The target is a DUF3343 domain-containing protein from Veillonella, possibly a single domain of it.

Target sequence: YYKSVRYYGFYCRRKFSEIIMDIVILFTSYYFADKTDKILTKEGLDFKLIPVPTEISDACGLAIRIKPELLTSVQQIMEENRISSSHIYYYEKGKKPILYK

Starting nanobody, numbered sequentially: EVQLQASGGGFVQPGGSLRLSCAASGYTFSDYNMGWFRQAPGKEREFVSAIYRGKYGFTYYADSVKGRFTISRDNSKNTVYLQMNSLRAEDTATYYCAPFIWGIDSDYAYGYDYWGQGTQVTVSS

Predicted complex (target, then binder):
């Protein structure tokens, strides 16, 4: 959660999607997770670099969490930059994850 | 000081087209995602379209305008555009542009508290 003087003063609910579960993308290596983090940050996409949620796996690793409407854009970036992912899940904290692929 | 001047609105018949422009100043325009929002009388301001910064320039649209509206930007002119085709009565509203950031953990966008006066679009037969 981030609070900043730069983020004052308006609220606009995101209404372009009814999907409420997030997407979590797992990577085959920390290198690919780091590379994805840098590209998505540069492109201004909304995401979080997170530890792999325990609901998905107890193994150590990094993942990217995004809103579902961004999945196609993120997959395009990954393909163009030859970034390998292992699995993609629909995710909600405290619930059983659902494999997307 | 941030200034956002939306223009290009007007009165149009259903099925018609309008092109909105938004000139921005007072900040580094190319560093921000830009969005179009609208507000009809008695309704909350709602998201219309967004165009992201960076070389991919991804665009997003509310379901109600998808396929009819096209957002674009010109960083050399500090300007964002909204091409509105196949206009309907329900598109009648004041349209606003703003820089924004979507919060990943929330249903809302963060940005500057500058909406400007907007531009009126009225679609009526």
């Amino acid at each position: 959660y981030y609070k900043s003087v730069r983020y004052y003063g308006f609220y606009c609910r995101r209404k372009f999607s009814e999907i409420i579960m997030d997407i979590v993308i797992l990577f085959t290596s920390y290198y690919f997770a780091d590379k994805t983090d840098k590209i998505l940050t540069k492109e201004g996409l909304d995401f979080k670099l997170i530890p792999v949620p325990t609901e998905i796996s107890d193994a150590c690793g990094l993942a990217i969490r995004i809103k579902p409407e961004l999945l196609t854009s993120v997959q395009q970036i990954m393909e163009e930059n030859r970034i390998s992912s292992s699995h993609i899940y629909y995710y909600e904290k405290g619930k059983k994850p659902i494999l997307y692929k | 000081e941030v200034q956002l001047q939306a223009s290009g609105g007007g009165f149009v018949q259903p099925g018609g087209s309008l092109r909105l422009s938004c000139a921005a100043s007072g900040y580094t325009f190319s560093d921000y995602n830009m969005g179009w929002f609208r507000q009809a009388p008695g309704k909350e301001r709602e998201f219309v379209s967004a165009i992201y910064r960076g070389k991919y320039g991804f665009t997003y649209y509310a379901d109600s305008v998808k396929g009819r509206f096209t957002i674009s930007r010109d960083n050399s002119k500090n300007t964002v555009y909204l091409q509105m085709n196949s206009l309907r009565a329900e598109d009648t509203a004041t349209y606003y542009c703003a820089p924004f950031i979507w919060g990943i953990d929330s249903d809302y966008a963060y940005g500057y508290d500058y909406w400007g006066q907007g531009t009126q679009v009225t679609v009526s037969s």

All structures and outcomes here are computed predictions, not laboratory measurements.

W102R/Y108E changes two CDR3 aromatics: Trp102 lies against target Arg14, Phe16 and Asp46, and Tyr108 against target Tyr11 and Cys12. Compared with the starting design, the variant shows a predicted loss of affinity. Both new residues only graze the target, and the binder shifts, losing backbone hydrogen bonds to target Arg14 and Lys67. Lost ring packing may unseat the loop.

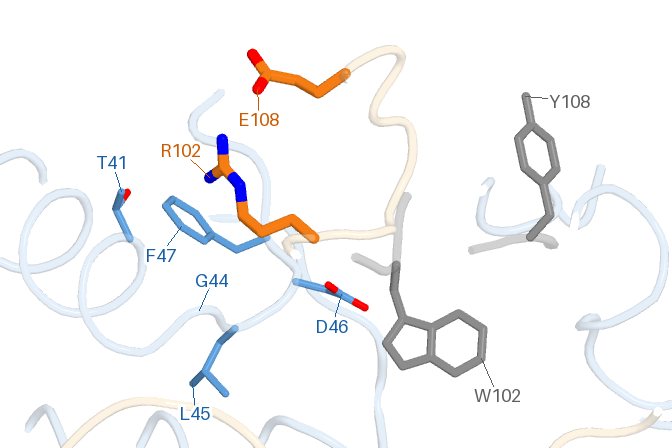
W102R/Y108E near target Gly44, Asp46 and Phe47, with old side chains gray, new ones orange and target residues blue. Only one of the repeated predictions is pictured each time, with dashes for its possible hydrogen bonds; some don't hold up in repeat predictions, and the text doesn't count them.

N33D/G54L alters Asn33 in CDR1, which hydrogen-bonds to the backbone of target Gly44, and Gly54 in CDR2, which brushes target Glu43. The predicted call is much worse. No reliable complex emerges. Aspartate loses the amide's hydrogen-bond donor and leucine may crowd the site; either could be responsible.

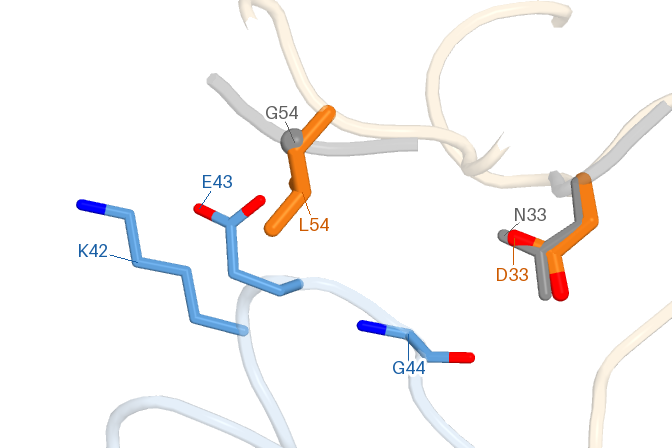
N33D/G54L overlaid on the earlier pose, near target Lys42, Glu43 and Gly44.

I104G/Y110G removes two CDR3 side chains. Ile104 rests on target Phe47, Lys48, Arg65 and Ile66, while Tyr110 skims target Phe10. Following these mutations, the binder is predicted to bind more weakly. Gly104 makes no lasting contact, the binder shifts, and its Asp105 loses a salt bridge to target Arg65. Less packing and a floppier loop are plausible causes.

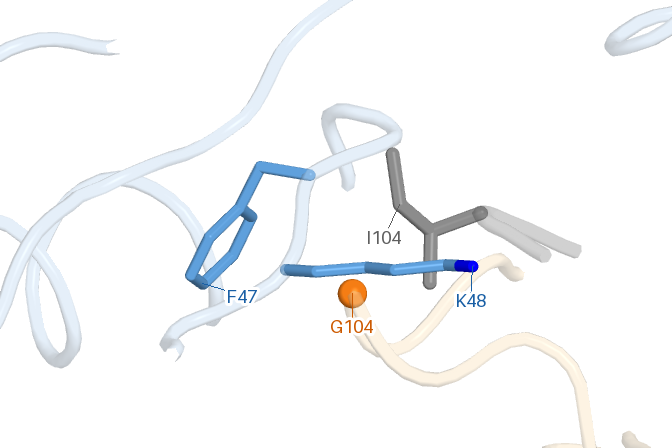
I104G near target Phe47 and Lys48, with the old binder overlaid on the new pose.

I101H replaces a CDR3 residue that only grazes target Asp46. In this variant, the modelled interaction is strengthened. His101 packs against target Tyr2, although framework Trp115 leaves target Phe10. The ring may offer an aromatic partner to the target's tyrosine-rich N-terminus. This becomes the working design.

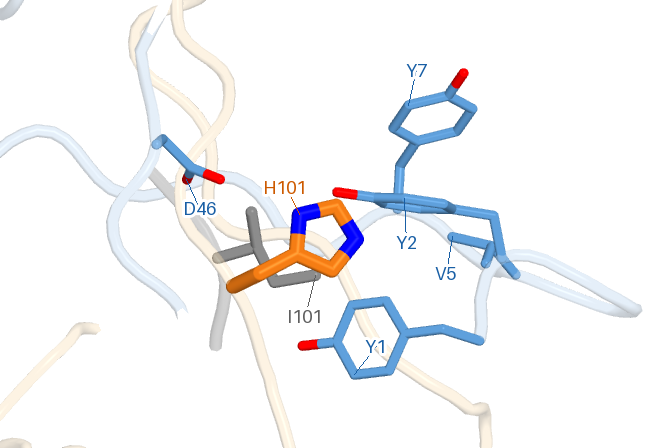
I101H with target Tyr2, Tyr7 and Asp46.

R53E reverses a CDR2 charge. Arg53 hydrogen-bonds to the backbone of target Thr41 and Lys42 and packs against target Glu43 and Gly44. The variant is expected to bind far more weakly than the working design. The model finds no convincing placement. Arginine probably suits the exposed carbonyls at this helix end, whereas glutamate cannot donate to them and may repel target Glu43.

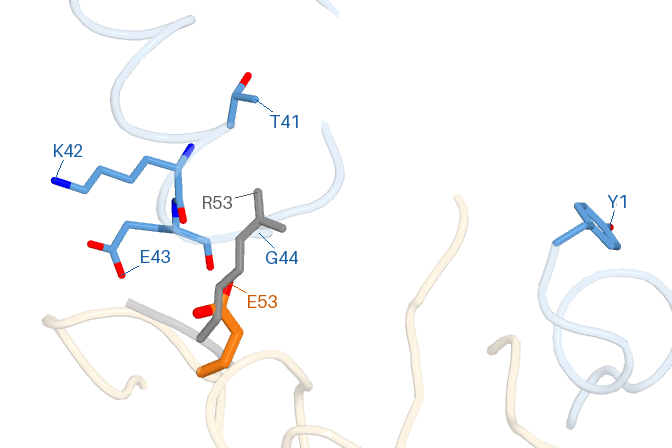
R53E beside target Thr41, Lys42, Glu43 and Gly44.

H101R/W102R/I104G/G111S rewrites much of CDR3. His101 touches target Tyr2, Trp102 target Asp46, and Ile104 the patch around target Phe47; Gly111 skims target Val5 and Arg6. In predicted binding, the advantage goes to the working design. The binder docks differently, with Arg102 bonding to the backbone of target Leu45 and Phe47, while Gly104 and Ser111 make no stable contact. The new bonds apparently cannot replace the lost packing.

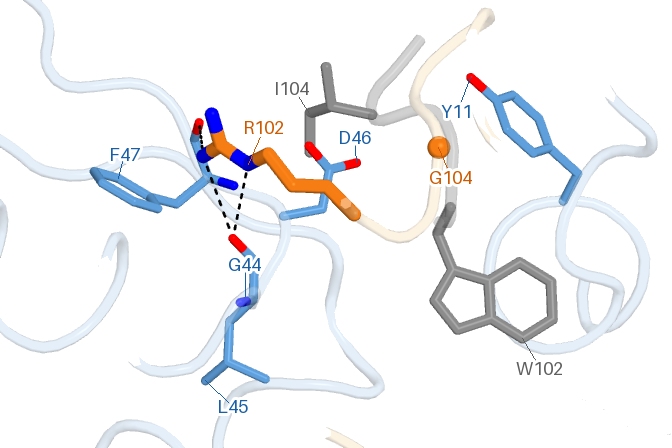
W102R/I104G near target Leu45, Asp46 and Phe47, with the old binder overlaid on the new pose.

T28D/Y112L changes Thr28 in CDR1, which has no stable target contact, and Tyr112 in CDR3, which hydrogen-bonds to the backbone of target Tyr1. Relative to the working design, the variant shows a predicted gain in affinity. Asp28 just reaches target Lys3. Leu112 packs on target Val5 and bonds through its backbone to target Tyr11, while binder Gly111 pairs with target Gly9. Closer pairing with this strand may explain the gain. Both mutations are kept.

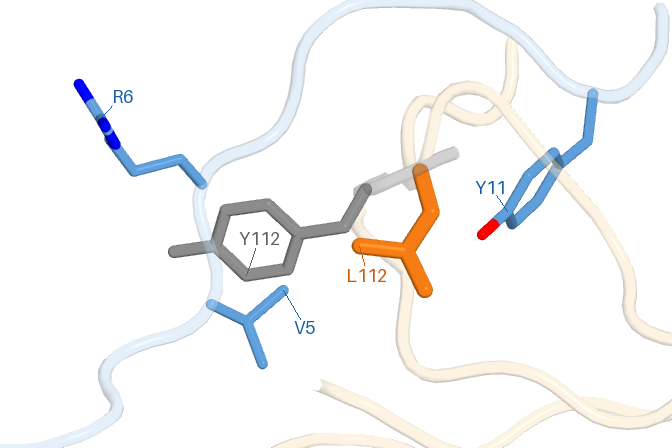
Y112L near target Val5, Arg6 and Tyr11, with the old binder overlaid on the new pose.

Y52R/F58S replaces two CDR2 rings. Tyr52 covers target Gly44 and Leu45 and hydrogen-bonds to target Asp46; Phe58 lies on target Leu45, Ser73, Gln76 and Ile77. The computed verdict is much worse. No dependable pose is found, perhaps because polar replacements cover the greasy surface around target Leu45 poorly.

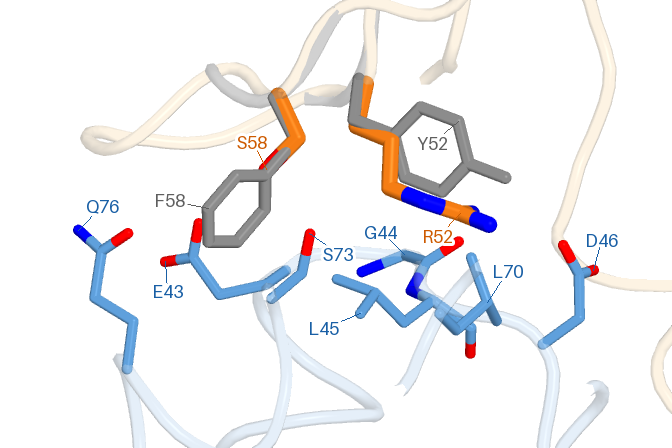
Y52R/F58S overlaid on the earlier pose, near target Leu45, Asp46 and Ser73.

F58A/G103S/Y108E/A109I spans CDR2 and CDR3. Phe58 covers target Leu45 and Ile77, Gly103 grazes target Arg14 and Lys67, Tyr108 contacts target Phe10 and Arg13, and Ala109 pairs with the backbone of target Tyr11 and Cys12. With these mutations, the binder is predicted to bind more strongly.

Ile109 keeps that pairing and adds packing on target Tyr11, Cys12 and Arg14. Glu108 forms a salt bridge with target Arg13, Ser103 makes a backbone hydrogen bond with target Arg14, and Ala58 keeps only light contact. A tighter grip on the strand is a likely reason, though no mutation is isolated. Y108E appeared in a weaker variant earlier, so its effect may depend on context. All four enter the working design.

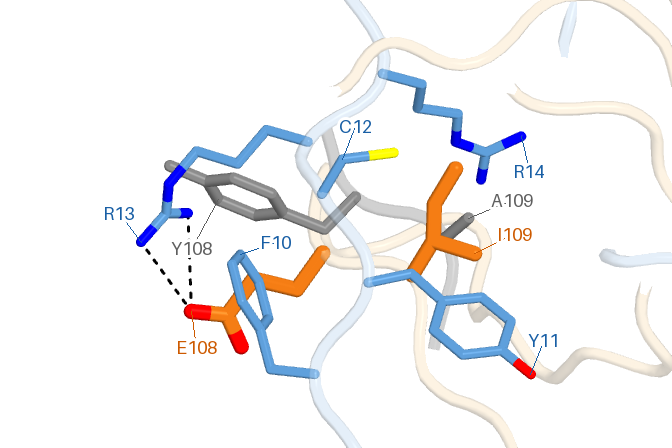
Y108E/A109I along target Phe10 to Arg14.

I109T puts a polar branched residue where Ile109 packs on target Tyr11, Cys12 and Arg14. The predicted interaction is essentially preserved. Thr109 keeps the backbone pairing and trades packing on target Arg14 for a hydrogen bond to the backbone of target Cys12. The pairing may matter more than hydrophobicity here. The working design retains Ile109.

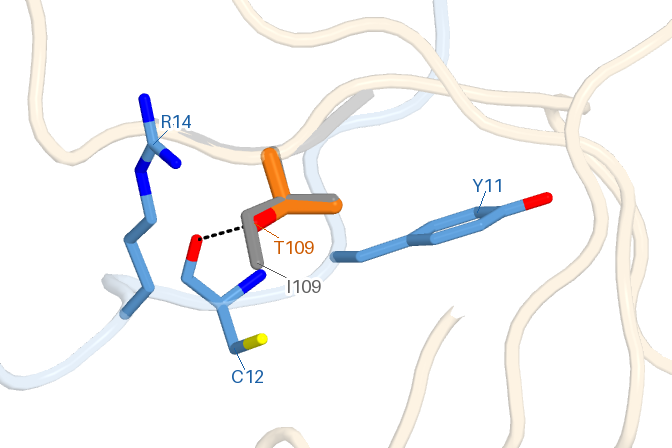
I109T with target Tyr11, Cys12 and Arg14.

G54R/Y110E introduces two charges. Gly54 now shares a backbone hydrogen bond with target Glu43, and Tyr110 packs against target Tyr7 and Phe10. This variant will presumably bind much more weakly. It has no credible docked structure. Arginine may not fit the glycine's space, and glutamate is a poor partner for aromatic rings.

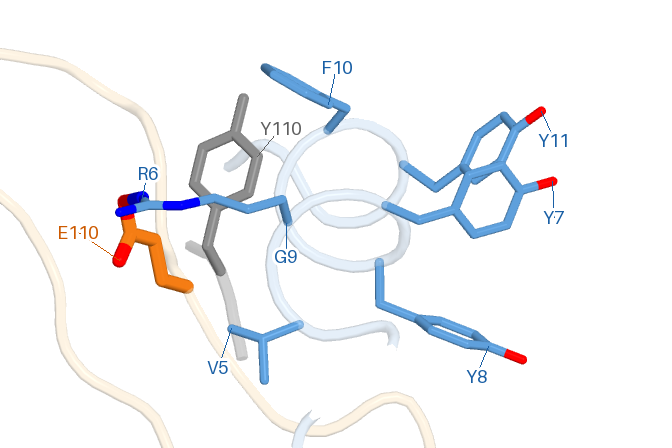
Y110E near target Tyr7, Gly9 and Phe10.

T59R/Y110M changes Thr59 in CDR2, lightly touching target Glu69, Leu70 and Ser73, and again Tyr110, against target Tyr7 and Phe10. The predicted comparison favors the working design. Arg59 remains peripheral, and Met110 packs on target Gly9 and Phe10 but loses target Tyr7. A ring may bridge the two aromatics better.

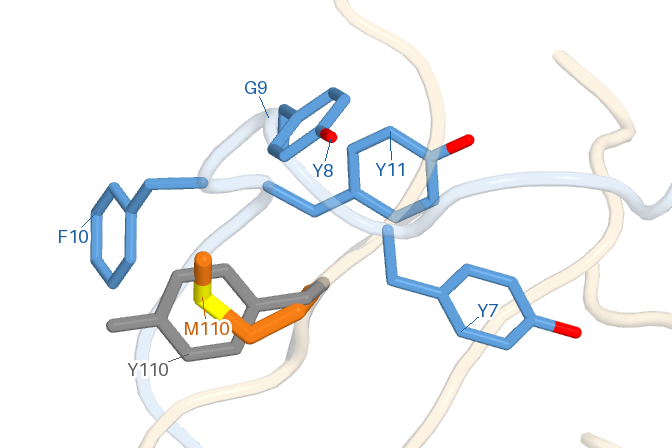
Y110M with target Tyr7, Gly9 and Phe10.

G54H changes only the glycine bonded to the backbone of target Glu43. Against the working design, the variant shows a large predicted loss of affinity. His54 packs on target Glu43 and Leu45, but the backbone hydrogen bonds from binder positions 54 and 55 to target Glu43 disappear. The loop seems to need glycine's small size or flexibility, which also fits the leucine and arginine variants.

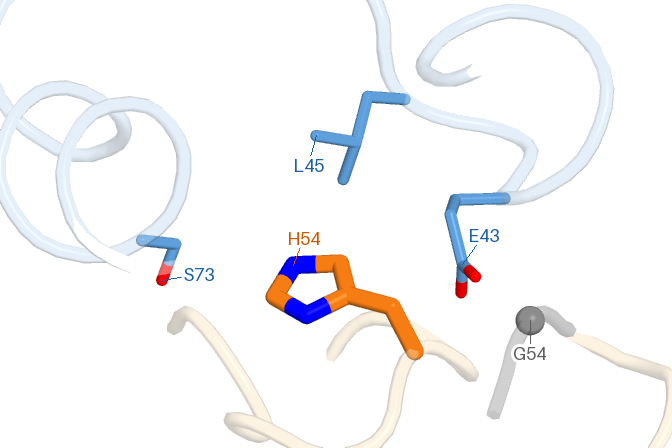
G54H with target Glu43, Leu45 and Ser73.

A58R lengthens a CDR2 residue that just brushes target Leu45 and Ser73. The prediction comes out much worse. The binder finds no trustworthy pose. Since phenylalanine fitted here earlier, charge beside a hydrophobic surface is a likelier problem than size alone.

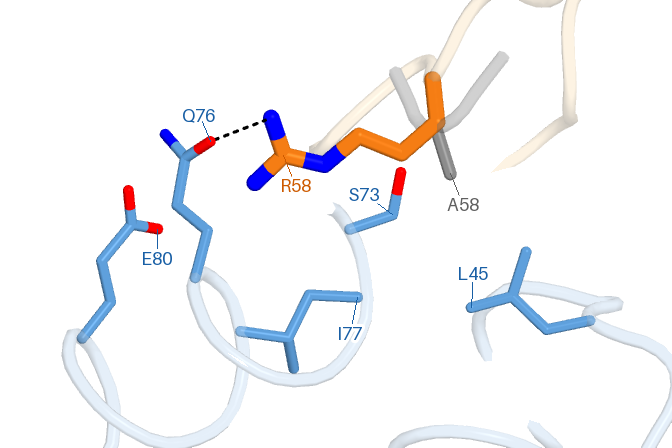
A58R near target Leu45, Ser73 and Ile77.

Y56R replaces a CDR2 tyrosine that packs on target Glu43, Ile77 and Glu80 and hydrogen-bonds to target Asn81. Following the mutation, the binder is expected to bind far more weakly. Its placement becomes uncertain. Despite the neighboring glutamates, this site appears to favor a flat ring with a hydroxyl over a positive charge.

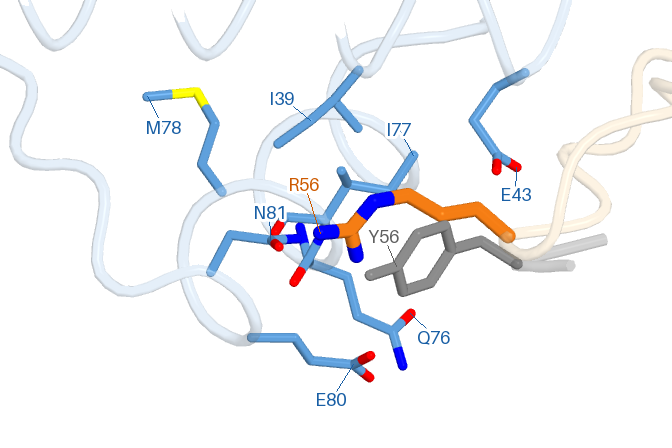
Y56R overlaid on the earlier pose, near target Glu43, Ile77, Glu80 and Asn81.

Y52S shortens the tyrosine that covers target Gly44, Leu45 and Leu70 and bonds to target Asp46. In this variant, the modelled interaction is greatly weakened. Ser52 contacts target Glu43 instead, and binder Tyr60 and Trp102 lose hydrogen bonds to target Glu69 and Asp46, respectively. The ring probably fills space and holds neighboring contacts in place, consistent with the earlier variant carrying Y52R.

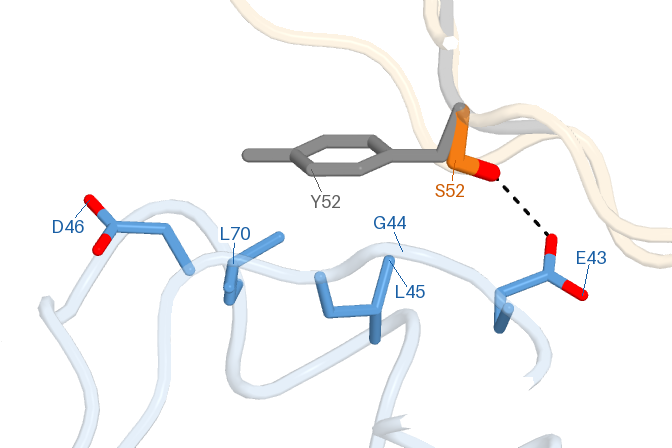
Y52S with target Glu43, Leu45, Asp46 and Leu70.

G54S/S106D/Y110L/G111R touches CDR2 and CDR3. Gly54 pairs with target Glu43, Ser106 skims target Arg14 and Phe16, Tyr110 packs on target Tyr7 and Phe10, and Gly111 pairs with target Tyr8 and Gly9. Predicted binding falls far below that of the working design. No well-defined complex forms. Replacing two glycines that make close backbone contacts is a plausible cause, but the effects cannot be separated.

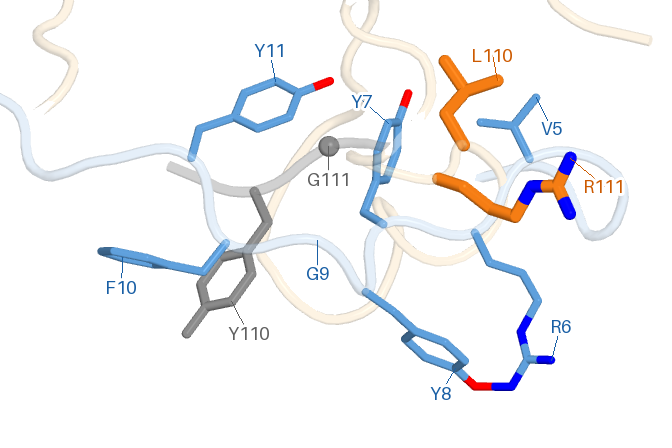
Y110L/G111R overlaid on the earlier pose, along target Tyr7 to Phe10.

Y32D/H101L alters Tyr32 in CDR1, against target Val5 and Tyr7, and His101, also against target Tyr7. In computed binding, the working design has the advantage. Asp32 makes no lasting contact and Leu101 packs on target Tyr8 instead. Losing both rings around target Tyr7 probably accounts for the decline.

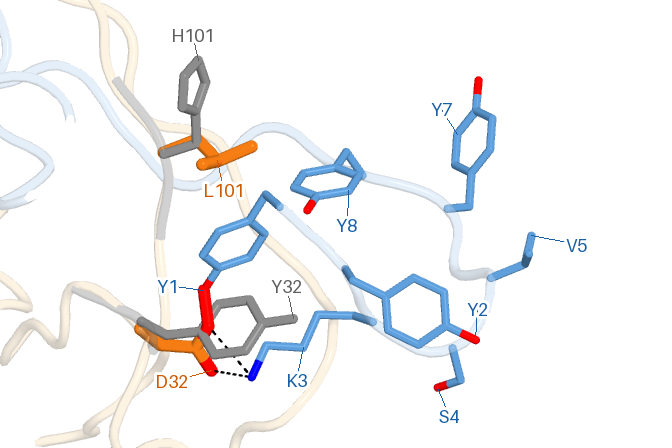
Y32D/H101L near target Val5, Tyr7 and Tyr8.

S106G/D107Y changes adjacent CDR3 residues. Ser106 grazes target Arg14 and Phe16; Asp107 forms a salt bridge with target Arg13 and pairs with the backbone of target Arg14. The variant shows a large predicted drop in affinity relative to the working design. The binder shifts, Gly106 has no stable contact, and Tyr107 only brushes target Lys67. Losing the acidic anchor may release the loop, perhaps aided by glycine's flexibility.

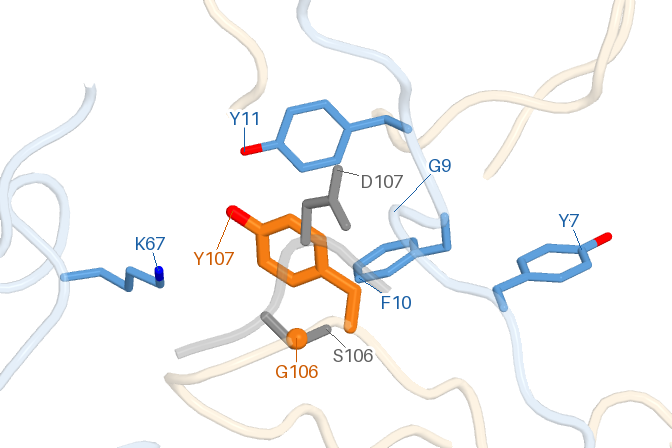
S106G/D107Y near target Phe10, Tyr11 and Lys67, with the old binder overlaid on the new pose.

The best design overall carries T28D/F58A/I101H/G103S/Y108E/A109I/Y112L. It is predicted to bind far better than the starting nanobody, with a confidently modelled interface.

Final sequence: EVQLQASGGGFVQPGGSLRLSCAASGYDFSDYNMGWFRQAPGKEREFVSAIYRGKYGATYYADSVKGRFTISRDNSKNTVYLQMNSLRAEDTATYYCAPFHWSIDSDEIYGLDYWGQGTQVTVSS

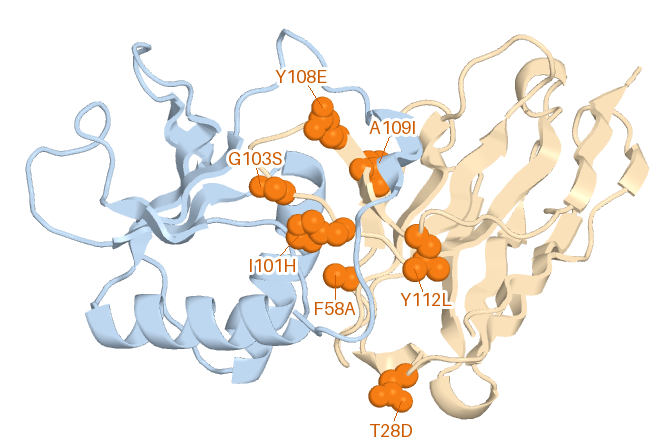
The final complex, with the target pale blue, the binder pale orange and side chains that differ from the start as orange spheres.

The predictions favor a binder that grips two regions. Around target Thr41 to Asp46 and the neighboring helix, single mutations give the clearest guidance for CDR2: aromatic Tyr52 and Tyr56, hydrogen-bond-donating Arg53, and glycine at 54. Binder position 58 accommodates alanine or phenylalanine. Avoid a side chain at 54, acid at 53, serine at 52, and arginine at 56 or 58.

Along target Tyr7 to Arg14, the predictions favor CDR3 backbone pairing through Asp107, isoleucine or threonine at 109, Gly111 and Leu112, with acidic residues at 107 and 108 facing target Arg13. Binder rings at 32, 101 and 110 suit target Tyr7, while Trp102 and Ile104 provide packing around target Asp46 to Lys48. Apart from positions 101 and 109, these preferences rest on combined mutations and are less certain. Variants that strip away this packing or break the backbone pairing are generally predicted to bind more weakly, even when they add other contacts.